Designing a nanobody against a Helicobacter YwqK family antitoxin

The binder covers a surface made mostly of beta strands on a YwqK family antitoxin from Helicobacter. Aromatic side chains and leucines line these strands, with polar and charged residues among them and loops alongside.

Target sequence, possibly one domain of the protein: MFQRFFSILCIYTAFLYSSPTCTTIIDETTLQGTCKGILKHGKFIGYHKNGMLAWEVHFKNNILHGKFTHFYPNGNIYFTGFYKNGMLDGSFKQYNQYDEALHANFKKGVLHNWLYTLYDDKKLEALRYYYGKLILQKYLDQ

Starting binder, a 113-residue nanobody: DVQLVESGGGLVQPGGSLRLSCAASESTFSYYFMAWYRQGPGEQRELVAVILFFGITSYADSVKGRFTISRDNAKNMVYLLMSNLRPEDTAVYYCNRLSPRPWGQGTQVTVSS

Numbering runs sequentially along each chain rather than by an antibody scheme, and CDR1 to CDR3 are the nanobody's variable loops. All structures and binding outcomes here are computed predictions, not laboratory measurements. Each round makes one substitution in the running best, initially the starting binder.

Round 1. Is the E26->Q variant, altered in CDR1, worse at binding than the running best? Prediction: No, it is about equivalent. Glutamate only grazes target Y98, whereas glutamine's amide hydrogen-bonds to it. The new bond brings no clear advantage, and the binder keeps E26.

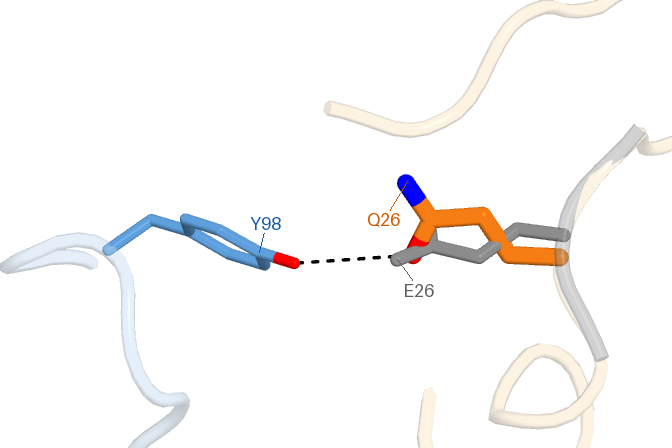
E26->Q beside target Y98, with the old side chain gray, the new one orange and target residues blue. In every panel, a dashed line is a polar contact in that particular model; the text counts only contacts that most of the models share.

Round 2. How does L52->M in CDR2 affect recognition of the target? Prediction: Recognition looks essentially the same. Leucine rests against target F106 and L111, while methionine retains only L111. A flexible hydrophobic side chain seems an adequate replacement, but L52 stays.

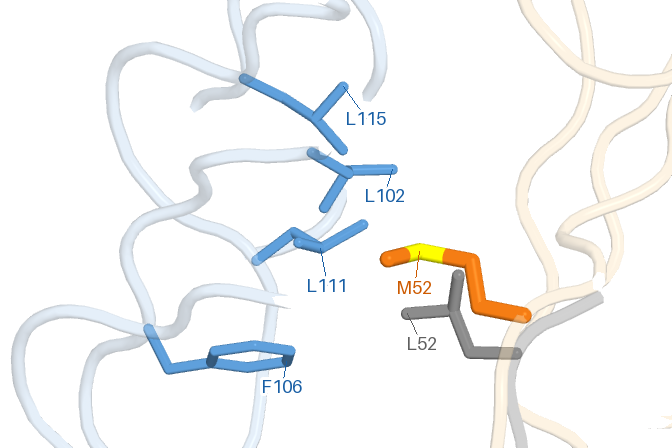
L52->M among target L102, F106, L111 and L115.

Round 3. Does the P100->R variant, altered in CDR3, outperform the running best? Prediction: Yes, it binds better. Proline lies against target L124, whereas arginine finds no lasting partner. Binder S99 loses contact with target E100, and binder R101 gains a salt bridge to target D141. Removing the rigid proline may let the loop settle more favorably. R100 is carried forward.

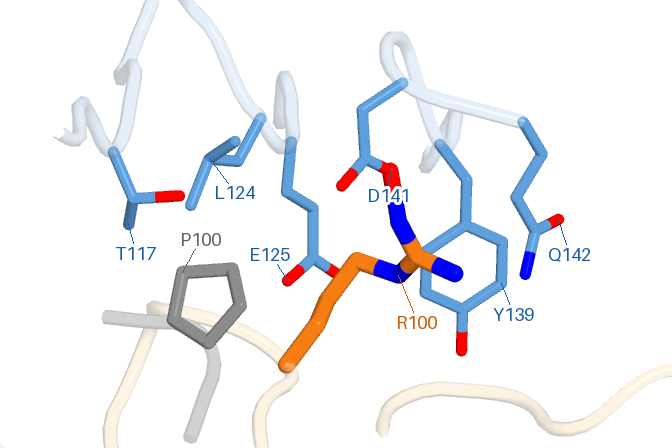
P100->R with target T117, L124, E125, Y139, D141 and Q142.

Round 4. Is S58->A in CDR2 expected to enhance or reduce affinity? Prediction: It reduces affinity greatly. Serine sits against target Y129 and hydrogen-bonds to it; alanine, lacking the hydroxyl, only brushes target L111, Y129 and G132. Binder R45 and R101 also lose their links to target Y139 and D141, respectively, so the cost may extend beyond the missing hydroxyl. S58 stays.

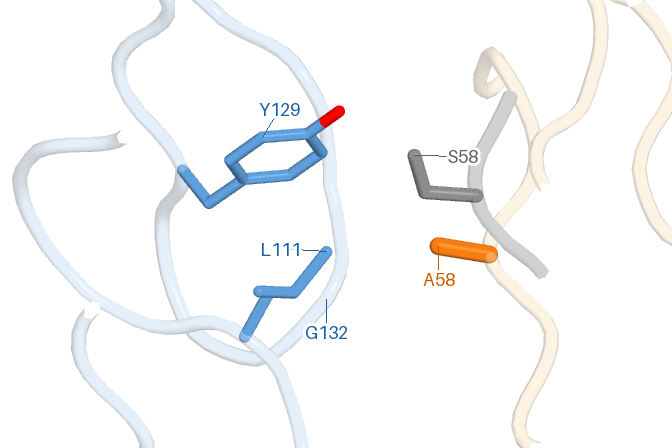
S58->A near target L111, Y129 and G132.

Round 5. Is the L52->F variant a worse binder than the running best? Prediction: No, the two are comparable. This CDR2 leucine now contacts target L111, and the larger ring also reaches target L102 and L115. Binder E26 and S30 gain hydrogen bonds, while the salt bridge to target D141 disappears. Broader contact yields no net gain, so L52 remains.

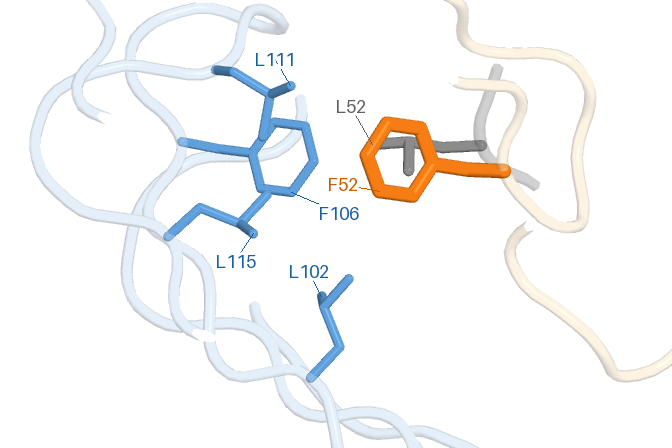
L52->F among target L102, F106, L111 and L115.

Round 6. What does L52->R do to recognition of the target? Prediction: Recognition suffers severely. Leucine touches target L111, but the arginine variant cannot be placed reliably, so its contacts are unknown. Since methionine and phenylalanine are tolerated, the likely problem is a charge entering a hydrophobic patch. L52 is kept.

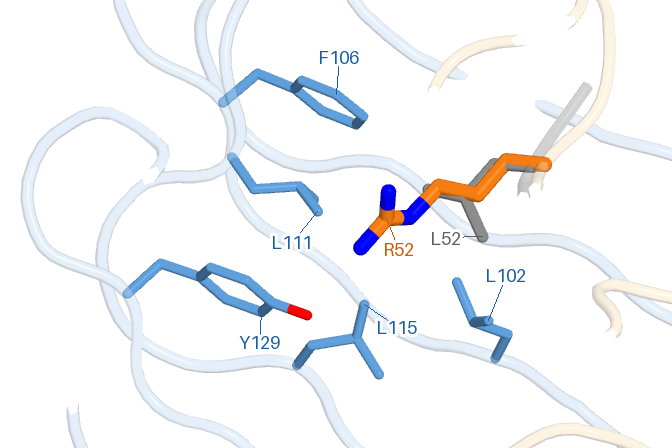
L52->R, with the variant laid onto the earlier design's pose, near target L102, F106, L111, L115 and Y129.

Round 7. Is it fair to say that F53->S in CDR2 outperforms the running best? Prediction: No, performance is on par. Aromatic contact with target F92 gives way to hydrogen bonds with target Y78 and Q94. CDR1 gains contacts, while binder R45 loses its bond to target Y139 and binder L52 leaves target L111. These exchanges may roughly cancel, and F53 stays.

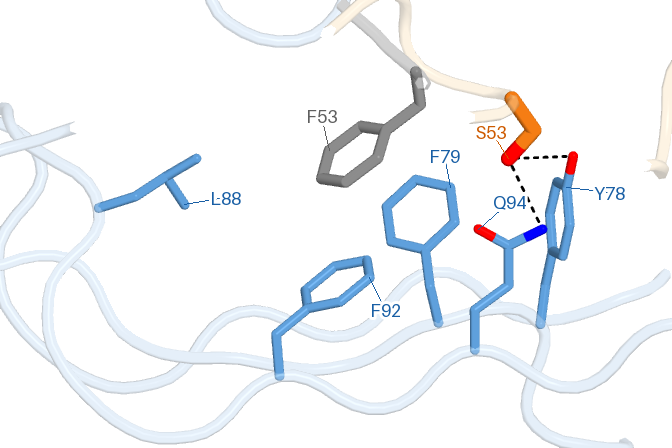
F53->S with target Y78, F79, L88, F92 and Q94.

Round 8. Should F33->V in CDR1 raise or lower affinity? Prediction: It lowers affinity. Phenylalanine spans target F92, Q94 and L102, of which the shorter valine reaches only L102. Binder R100 gains contact with target L124, but the salt bridge to target D141 goes. Hydrophobic character without the ring's reach appears insufficient, so F33 is retained.

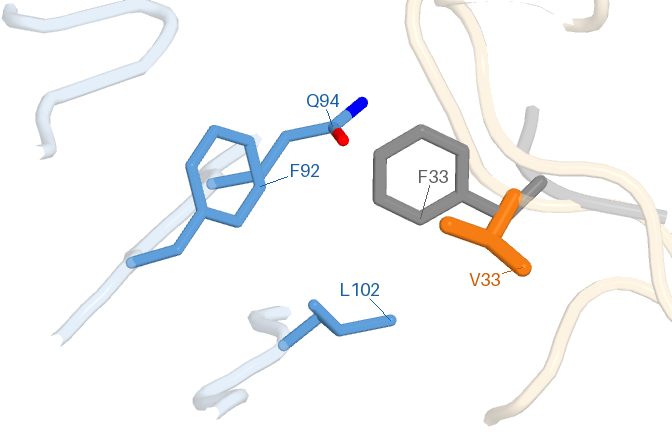
F33->V beside target F92, Q94 and L102.

Round 9. Does the I56->T variant, altered in CDR2, bind less well than the running best? Prediction: No, it is about equivalent. Isoleucine leans on target F106, while the smaller, more polar threonine has no consistent contact. Again binder R100 meets target L124 and the bridge to target D141 is lost. Isoleucine's contact seems dispensable, though the running best is unchanged.

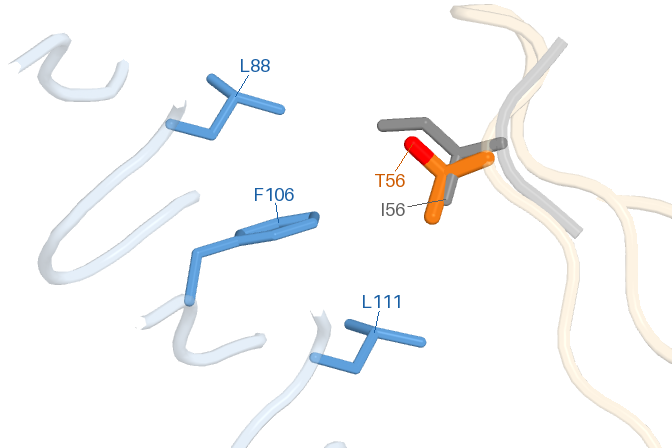
I56->T near target L88, F106 and L111.

Round 10. How does recognition respond to F54->D in CDR2? Prediction: Recognition improves. Phenylalanine only skims target F79 and Y83, and aspartate has no stable partner. The binder shifts, however: its Y31 gains contact with target H70 and a hydrogen bond to target D27, while its I56 and S58 leave target F106 and Y129, respectively. The benefit may come from this repositioning, or from replacing a little-used greasy ring with a water-friendly group. D54 is carried forward.

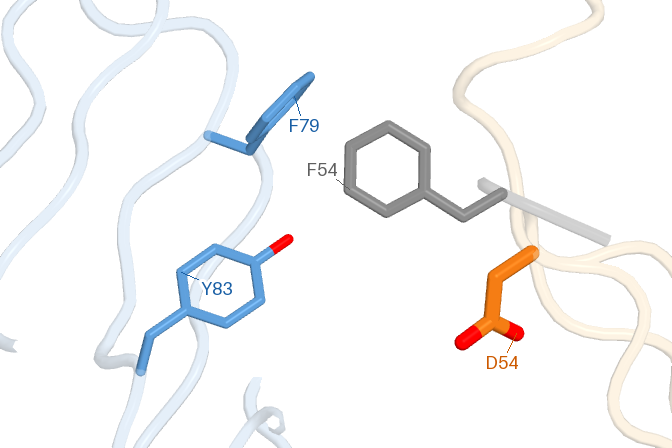
F54->D with target F79 and Y83.

Round 11. Does the F33->H variant outperform the running best? Prediction: No, it underperforms by a wide margin. This CDR1 phenylalanine now lies against target F92, L102 and F106. Histidine keeps L102 and hydrogen-bonds to target Q94, but loses the aromatic partners. The binder shifts, gaining some contacts elsewhere while its Y31 leaves target D27 and H70. Together with valine, this suggests a need for both size and nonpolar character. F33 stays.

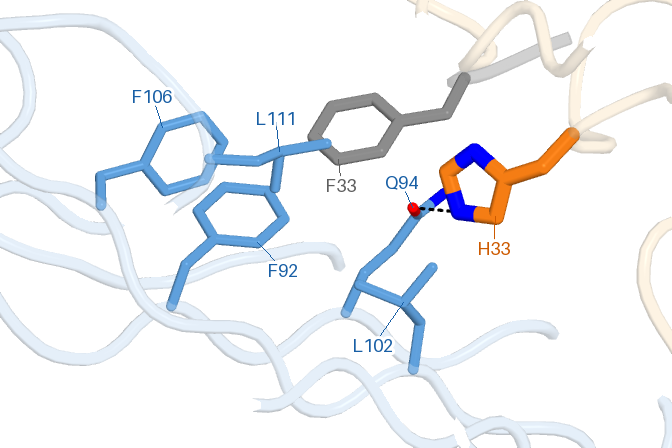
F33->H among target F92, Q94, L102, F106 and L111.

Round 12. Is Y31->G in CDR1 expected to strengthen or weaken binding? Prediction: It weakens binding sharply. Tyrosine hydrogen-bonds to target D27 and nestles among target W55, H70, Y78 and F79, with its backbone bonded to target Q94. Glycine offers only a backbone hydrogen bond to target Y78. Binder S58 regains target Y129, but contacts with target F106 and Q137 are lost. Vacating the aromatic cluster probably explains much of the drop, and Y31 is kept.

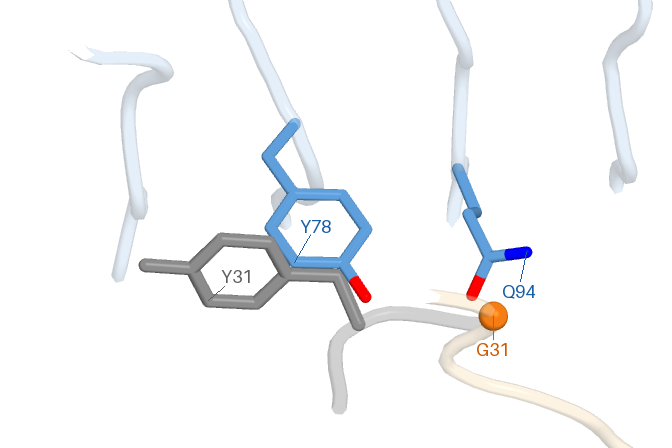
Y31->G, with the old binder laid onto the new pose, near target Y78 and Q94.

Round 13. Is the I56->Q variant worse at binding than the running best? Prediction: No, it is better. This CDR2 isoleucine now scarcely reaches target loop residues G109 and V110. Glutamine hydrogen-bonds to the G109 backbone and rests against V110. Binder S58 recovers its bond to target Y129, while backbone bonds to target Q137 give way to packing by binder L47. Glutamine may supply reach that threonine lacks, although threonine is tested before the binder shifts. Q56 is carried forward.

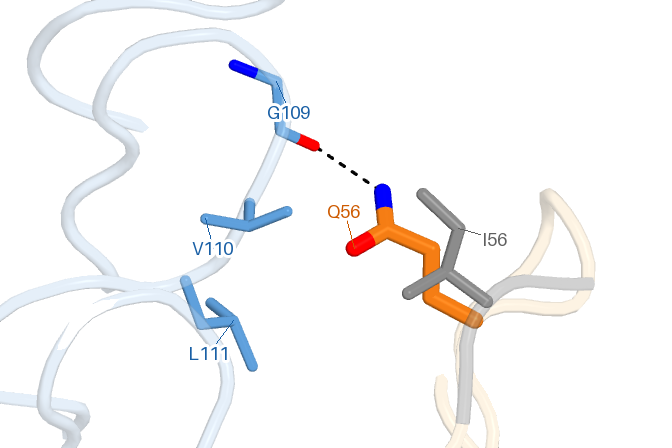
I56->Q beside target G109, V110 and L111.

Round 14. What effect does Y59->E in CDR2 have on recognition? Prediction: Recognition is essentially unchanged. Either residue makes only glancing contact with target L134, which may explain why such different chemistry is tolerated. Binder T28 loses a backbone hydrogen bond to target Y78 without evident cost. Y59 stays.

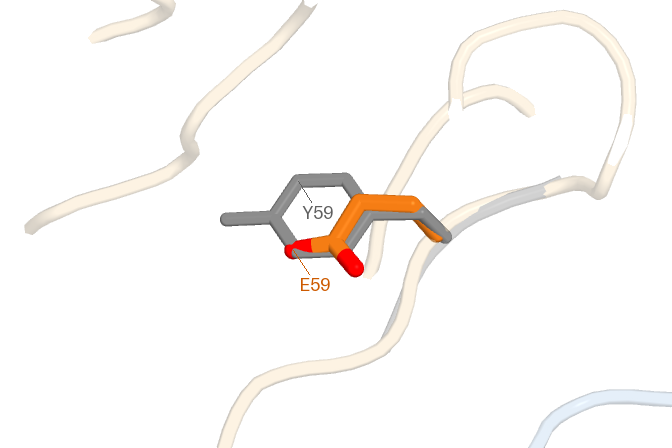
Y59->E, with no target residue close enough to be drawn.

Round 15. Does the R101->L variant, altered in CDR3, surpass the running best in binding? Prediction: No, it is on par. Both residues make a backbone hydrogen bond to target E100, so the side chain seems to matter little in this pose. R101 remains.

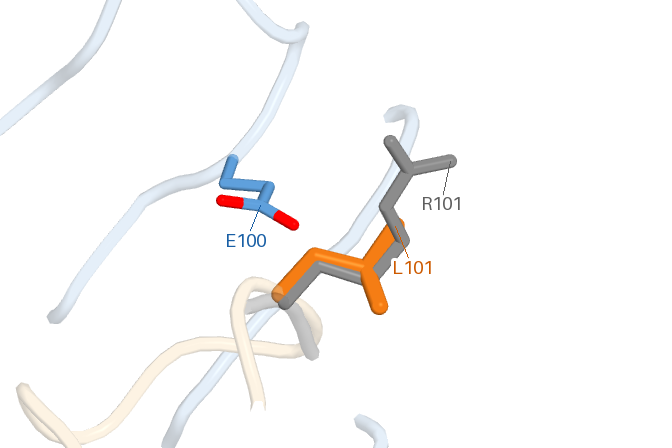
R101->L beside target E100.

The overall best is the design from round 13, combining P100->R, F54->D and I56->Q. It is predicted to bind far better than the starting nanobody, and its interface is modelled with confidence.

Final sequence: DVQLVESGGGLVQPGGSLRLSCAASESTFSYYFMAWYRQGPGEQRELVAVILFDGQTSYADSVKGRFTISRDNAKNMVYLLMSNLRPEDTAVYYCNRLSRRPWGQGTQVTVSS

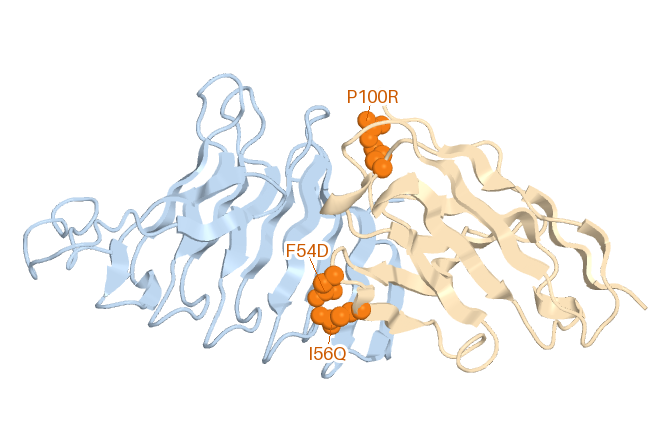
The whole final complex, with the target pale blue, the binder pale orange and side chains that differ from the start as orange spheres.

What does this target want from a binder? The predictions favor large aromatic residues in CDR1: Y31 in the cluster around target W55, H70, Y78 and F79, and F33 against target F92, L102, F106 and L115. Binder position 52 suits a hydrophobic side chain, with leucine, methionine and phenylalanine about equal. Nearby, the predictions favor hydrogen bonds from binder Q56 to the backbone of target G109 and from binder S58 to target Y129.

They also prefer aspartate to phenylalanine at binder position 54, and arginine to proline at 100. In the final model, binder R100 joins R97 in forming salt bridges with target E100. Binder Y37, R45, L47 and L98 extend the interface, although they, like R97, go untested.

The substitutions to avoid, on these predictions, are those that strip the ring from binder position 31, put a small or polar residue at 33, bring arginine into 52 or remove the hydroxyl at 58. An added contact alone does not ensure better predicted binding, so weigh it against what the rest of the interface gives up.